# Mutations at the interface of a minibinder and a relaxase domain

The starting design was a 90-residue minibinder modelled against a relaxase/mobilization nuclease domain-containing protein from Bacillota, with its first strand paired to a target strand and its first helix lying along a target helix.

Target: MAISNILPRKIMKNRTRQQSMAERHDYDQKEEKTDGGELVSSYMCSPETAAEEFEISKKLYAQLTGRSQSEKHDIIMYRIIQSFKPDEVSPEEAHKIGCELAMKFTGGQHQFVVATHTDKRHIHTHIEFNSTNLNCDAKFQNVKNLRFYPATHE

Starting design: MKITEWKWYSSILVSSYESAEILAELLKEILIKHLGEKYEGVEAEAFVYPTEEVKDDPIVKEFYPDPEYLESSEFPYVVLFRVRYEEEEN

Modelled complex:
Amino acid sequence: MAISNILPRKIMKNRTRQQSMAERHDYDQKEEKTDGGELVSSYMCSPETAAEEFEISKKLYAQLTGRSQSEKHDIIMYRIIQSFKPDEVSPEEAHKIGCELAMKFTGGQHQFVVATHTDKRHIHTHIEFNSTNLNCDAKFQNVKNLRFYPATHE
Amino acid sequence: MKITEWKWYSSILVSSYESAEILAELLKEILIKHLGEKYEGVEAEAFVYPTEEVKDDPIVKEFYPDPEYLESSEFPYVVLFRVRYEEEEN
């Protein structure tokens, strides 16, 4: 139960950092899952080139800060998945909520992509955001204080 | 007007605990605003759990009937949201 057990996205075995990000973005943006690609939105990047643009920001981070980071230990992206009860929200409403959440959570300081999947009964929205900020001078902060609500509220 | 029972409305899976707490508060505010376009008296509550502790809970499984997400090590935290509001009596 240590804070270090939080499992953000890292570089995949036998993949580069950019390839690892590309595989995640490609999975999220599949046309058959996103109403022909209509339920994909992005911020400070294009959906089609998000992995390359995330990588550029990370390379600039290294140049600007002078910091050496192990690629094996890099947290390269964070992912949020939202689920909605069937018939409570439309796919468009779910997508709008996901975009609003991504913008508010990142404070507009990180590139992100939002993809809403409608190919299953439940509507799931995938948010992927770059761990490197837009200024390329910091990474998204880790958790320092944990709080849990009891499971007995049902 | 009467107040509905609490109903489970949404859930998020997150990869970090700090993100879970922040997202719980932000999405609660977003849901109140969203539902407030249709209803009066909207209330929302958020509950953050380690996924491992709640992956077999019927409420959690209702949101994620395909166990792929709950069994993945990528999402150590789940947040559940419930809402209630005033609605017109028939």

Binder residues S11 and L13 formed backbone hydrogen bonds with target S83 and I81. Binder L23, L26 and I30 covered a largely hydrophobic patch around target I97, L101 and F105, while binder F63 rested against target S83, F84 and K85. All structures and binding effects described here were computed rather than measured. Below, residues belong to the binder unless assigned to the target, and the baseline is the best design so far.

## I22K, H34Y and E62D

In the first helix, I22 touched target F105 and H34 touched target E93 and I97; in the second, E62 paired with target K85. The mutations were predicted to favor complex formation and formed the new baseline. K22 added a hydrogen bond to the backbone of target F105, Y34 stayed against target I97, and D62 formed salt bridges with target K85 and R121. Y9 also gained a backbone hydrogen bond with target K85. These polar contacts may have helped, although no mutation was tested alone.

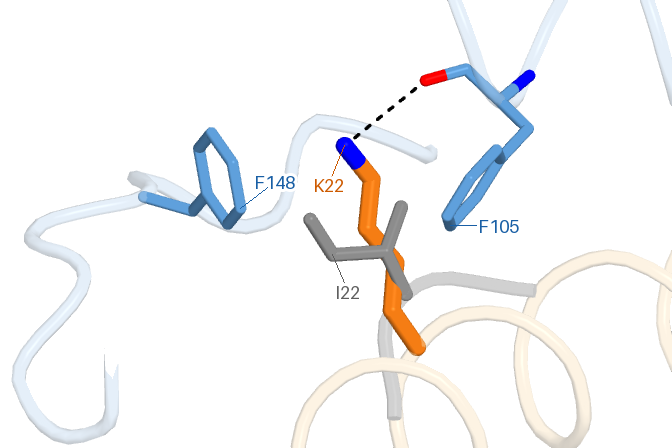
I22K near target F105 and F148, with the old side chain gray, the new one orange and target residues blue. Here and below, any dashes link polar atoms that lie close in one sampled model; the description keeps to bonds found in a majority of the models.

## L27I, D62W and F75Y

L27 grazed target Q82, I97 and L101, D62 paired with target K85 and R121, and loop residue F75 lay against target R79 and I81. In our computational screen, this mutant was predicted to weaken binding greatly and was discarded. It could not be placed reliably; replacing a carboxylate with a bulky ring beside basic target residues was one plausible cause.

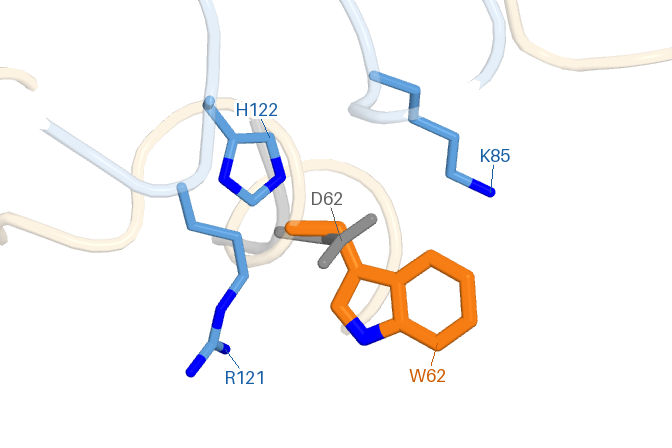
D62W beside target K85, R121 and H122.

## I3L, K38R and K61V

K38, in the first helix, formed a salt bridge with target E93, whereas I3 and K61 had no persistent target contacts. Relative to the baseline, this mutant was a better predicted binder and replaced it. L3 and V61 remained off the interface, and R38 only brushed target E88, so the contacts did not explain the gain.

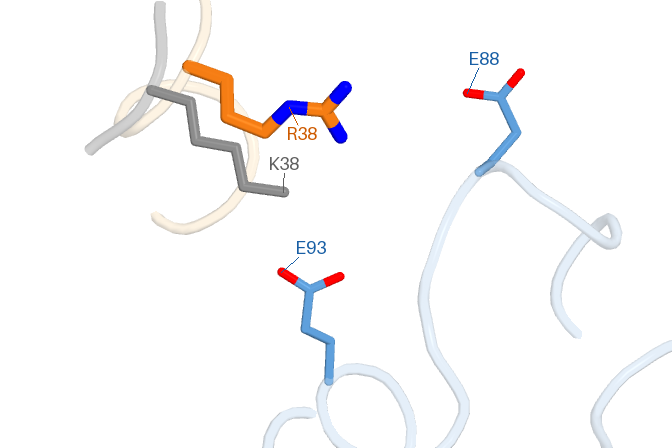
K38R with target E88 and E93.

## L13W and D62T

The side chain of strand residue L13 rested on target I81, and D62 paired with target K85 and R121. In the models, the mutations strongly disfavored complex formation and were dropped. Both positions kept their backbone hydrogen bonds but lost those side-chain contacts. The binder also shifted, and K7 lost its salt bridge to target E88. Backbone pairing apparently could not compensate for lost packing and charge complementarity.

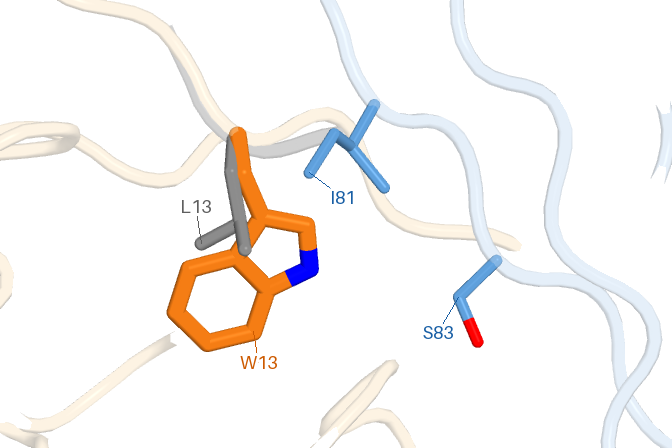
L13W near target I81 and S83, with the old binder superimposed on the new pose.

## S11I, F63Y and E68R

S11 paired with target S83, F63 lay across target S83, F84 and K85, and third-helix E68 had no lasting contact. The screen predicted much weaker binding, and the baseline stood. No dependable complex emerged. Added bulk at position 11 or 63 may have crowded the target strand.

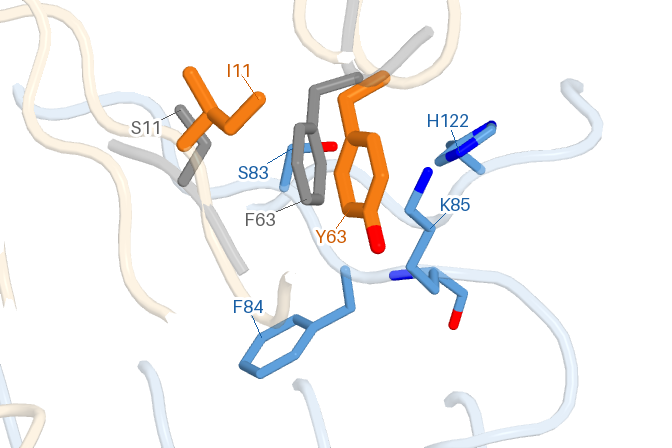
F63Y and S11I overlaid on the earlier pose, with target S83, F84, K85 and H122.

## S19Y, L26F and F75W

In the first helix, S19 grazed target F105 and L26 covered target K104 and F105; F75 touched target R79 and I81. The mutant was a far poorer predicted binder than the baseline and was rejected. Y19 reached target N5, I6, F105, F140 and N142, F26 kept the same partners, and W75 exchanged target R79 for L7. E74 lost its salt bridge to target R79. The larger rings may have disturbed the fit despite making new contacts.

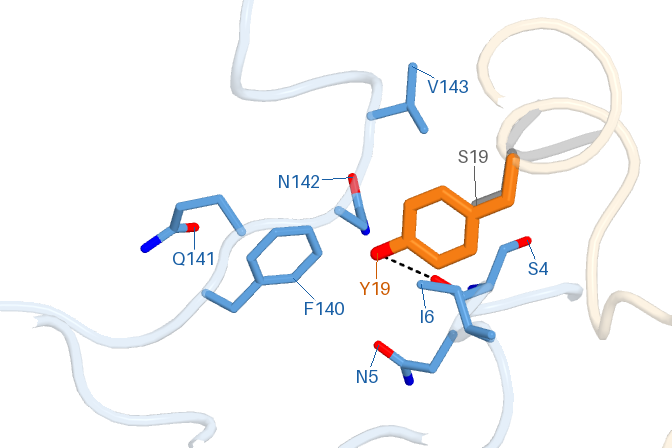
S19Y near target N5, I6, F140 and N142, with the old binder superimposed on the new pose.

## L13F, D62N and E74D

L13 contacted target I81, D62 paired with target K85 and R121, and loop residue E74 touched target P8 and paired with target R79. These mutations were computed to disfavor complex formation strongly and were not retained. The binding arrangement was unresolved, but a larger strand residue, a lost charge or a shorter acidic side chain could each have contributed.

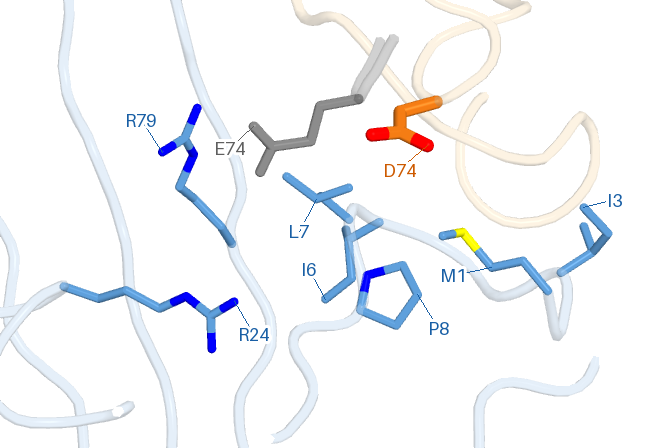
E74D with target residues including P8, R24 and R79.

## L13S, Y64Q and E74V

L13 and loop residue Y64 lay against target I81 and S83, respectively, while E74 paired with target R79. Binding was predicted to weaken sharply, leaving the baseline unchanged. No reliable placement was found, possibly because the mutations removed both nonpolar surface and a complementary charge along the target strand.

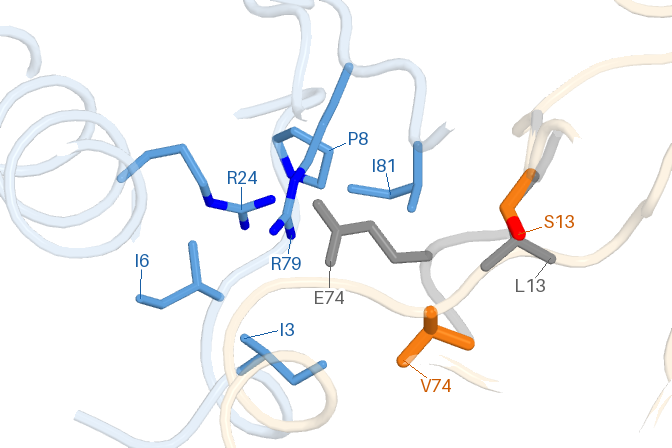
L13S and E74V overlaid on the earlier pose, with target P8, R24, R79 and I81.

## L27S, Y64F and E68R

First-helix L27 made only marginal contact with target Q82, I97 and L101, Y64 touched target S83, and E68 had no steady partner. The mutations made a better predicted binder, which became the baseline. S27 hydrogen-bonded to target Q82 and touched target L101, F64 contacted target S83 and H124, and R68 remained unengaged. S10 also gained a hydrogen bond to target Q82, and L31 reached target I97. A small polar residue may have suited the target glutamine and let the helix settle, although its effect was not isolated.

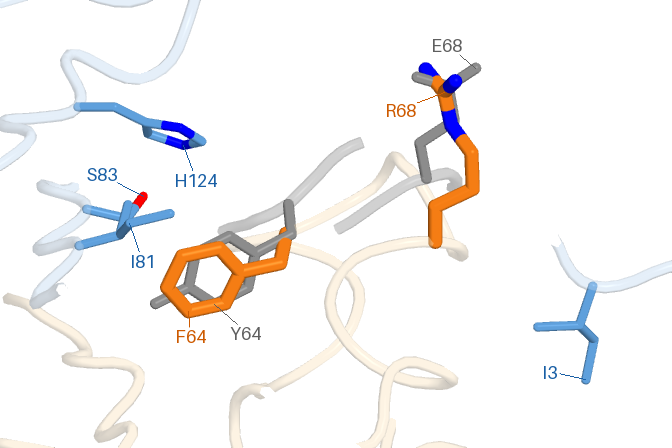
Y64F and E68R with target I3, I81, S83 and H124.

## S11R and E71Y

S11 formed a backbone hydrogen bond with target S83, while third-helix E71 had no persistent contact. Modelling indicated that the pair strongly disfavored complex formation, and it was discarded. The complex was unresolved. Together with the earlier S11I mutant, this suggested a need for a small residue at position 11, although both carried other mutations.

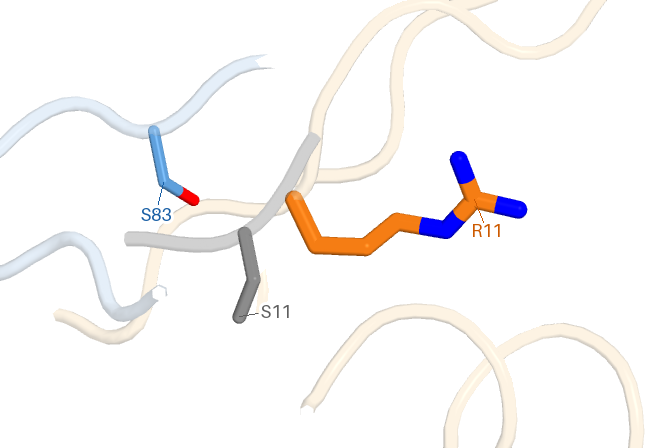
S11R beside target S83.

## I12R, I30L and L31I

Strand residue I12 touched target Q82, I30 sat among target I97, E100, L101 and K104, and L31 contacted target I97. The screen predicted far weaker binding, so the baseline was kept. The binder adopted a different pose, with R12 against target M44, S57, Q111 and L134, L30 against target E52 and I56, and I31 unengaged. This suggested that the original site depended on hydrophobic side chains of particular shapes.

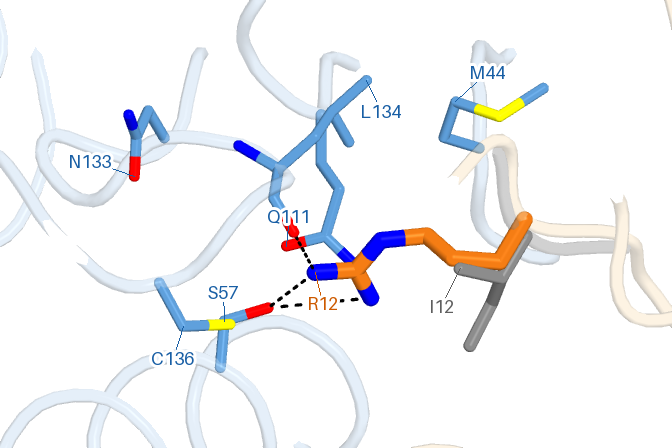
I12R near target M44, S57, Q111 and L134, with the old binder superimposed on the new pose.

## I12K, I30Y and F63L

I12 contacted target Q82, I30 rested on the target helix, and F63 covered target S83, F84 and K85. Compared with the baseline, this was a much poorer predicted binder and was dropped. No trustworthy pose was obtained, perhaps because three separate packing sites changed at once.

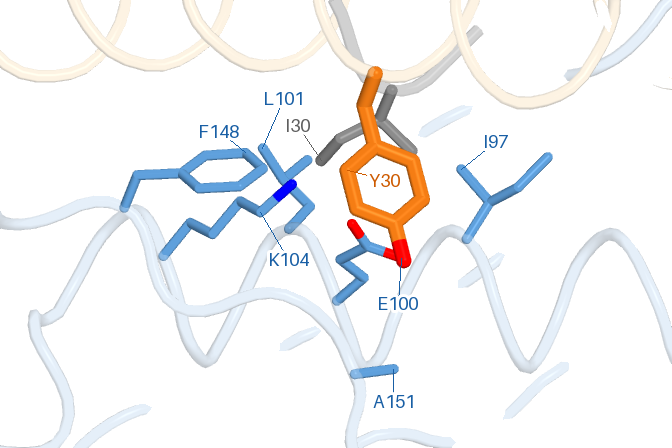
I30Y overlaid on the earlier pose, with target I97, E100, L101 and K104.

## S15D and E88P

Both positions lay in binder loops: S15 hydrogen-bonded to the backbone of target R79, and binder E88 had no steady contact. The mutations were expected to favor complex formation and were carried forward. D15 lay against target R9 and Y78 and formed a salt bridge with that arginine, while R68 reached target I3. P88 stayed off the interface. The new charge pair was the likelier explanation, though an indirect proline effect remained possible.

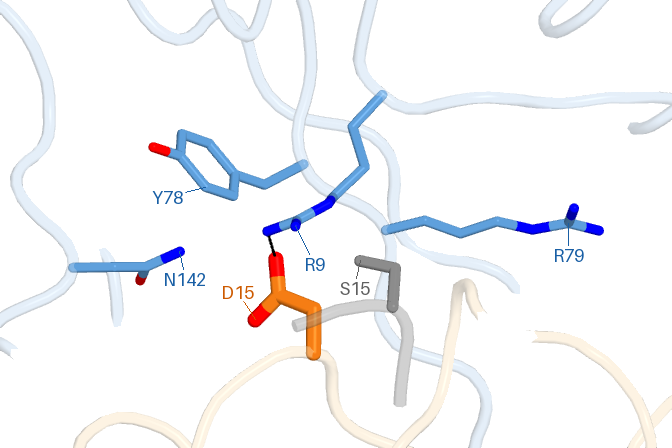
S15D with target R9, Y78, R79 and N142.

## S19Y, V48I and L80I

S19 now touched target F105 and hydrogen-bonded to target N142; V48 and L80, in the second and third strands, had no lasting target contacts. Binding was predicted to weaken greatly, and the mutant was rejected. Y19 contacted target Y78, F105, F140 and N142, with its hydrogen bond moving to the backbone of target Q141. I48 and I80 stayed unengaged. Both S19Y mutants fared badly, suggesting that tyrosine fitted poorly here, although effects within the binder could not be excluded.

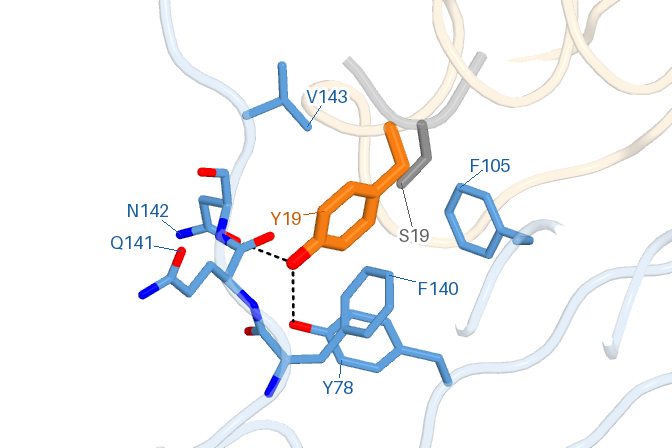
S19Y with target Y78, F105, F140, Q141 and N142.

## L13I, Y17Q and L31F

L13 paired with target I81, while first-helix Y17 and L31 touched target L146 and I97, respectively. The mutant was predicted to bind about as well as the baseline, which was retained. I13 added packing against target I81 and F31 reached target F84, but Q17 only skimmed target L146, and S27 lost its hydrogen bond to target Q82. Gains and losses may have cancelled.

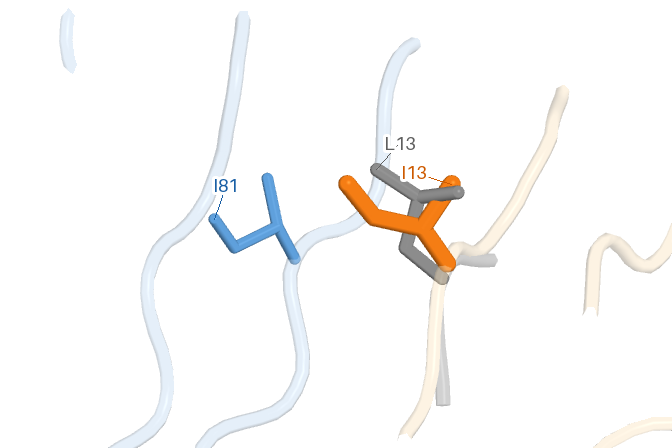
L13I beside target I81.

## Final design and interface preferences

The best design combined I3L, S15D, I22K, L27S, H34Y, K38R, K61V, E62D, Y64F, E68R and E88P, and was predicted to bind far better than the starting design.

Final design: MKLTEWKWYSSILVDSYESAEKLAELSKEILIKYLGERYEGVEAEAFVYPTEEVKDDPIVVDFFPDPRYLESSEFPYVVLFRVRYEEPEN

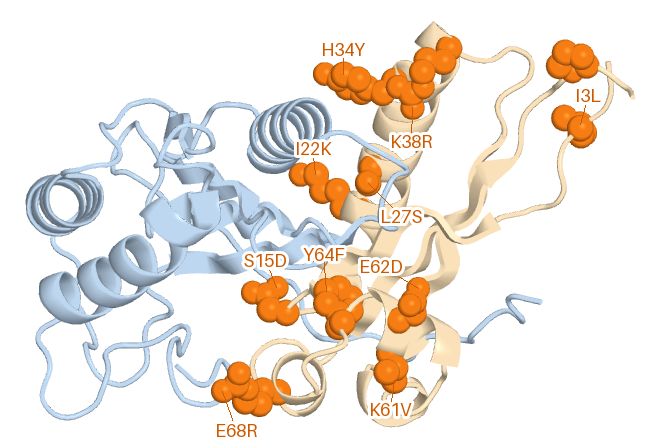
The final complex, with the target pale blue, the binder pale orange and side chains differing from the start as orange spheres.

The predictions favored a binder strand paired through Y9, S11 and L13 with target K85, S83 and I81, with a small residue at position 11 and aliphatic residues at 12 and 13. They favored aliphatic L23, L26 and I30 over the target helix, leucine or possibly phenylalanine at 31, and aromatic F63, F64 and F75 along the target strand. Around this core, the preferred designs placed aspartates at 15 and 62 near target R9 and K85, and serines at 19 and 27 near target N142 and Q82.

Because mutations came in groups, these individual preferences remained inferences. Within that limit, the predictions favored avoiding bulky residues at 11 and 19, positive charge at 12, aromatics or serine at 13, replacement of I30 or F63, and loss of the negative charge at 62.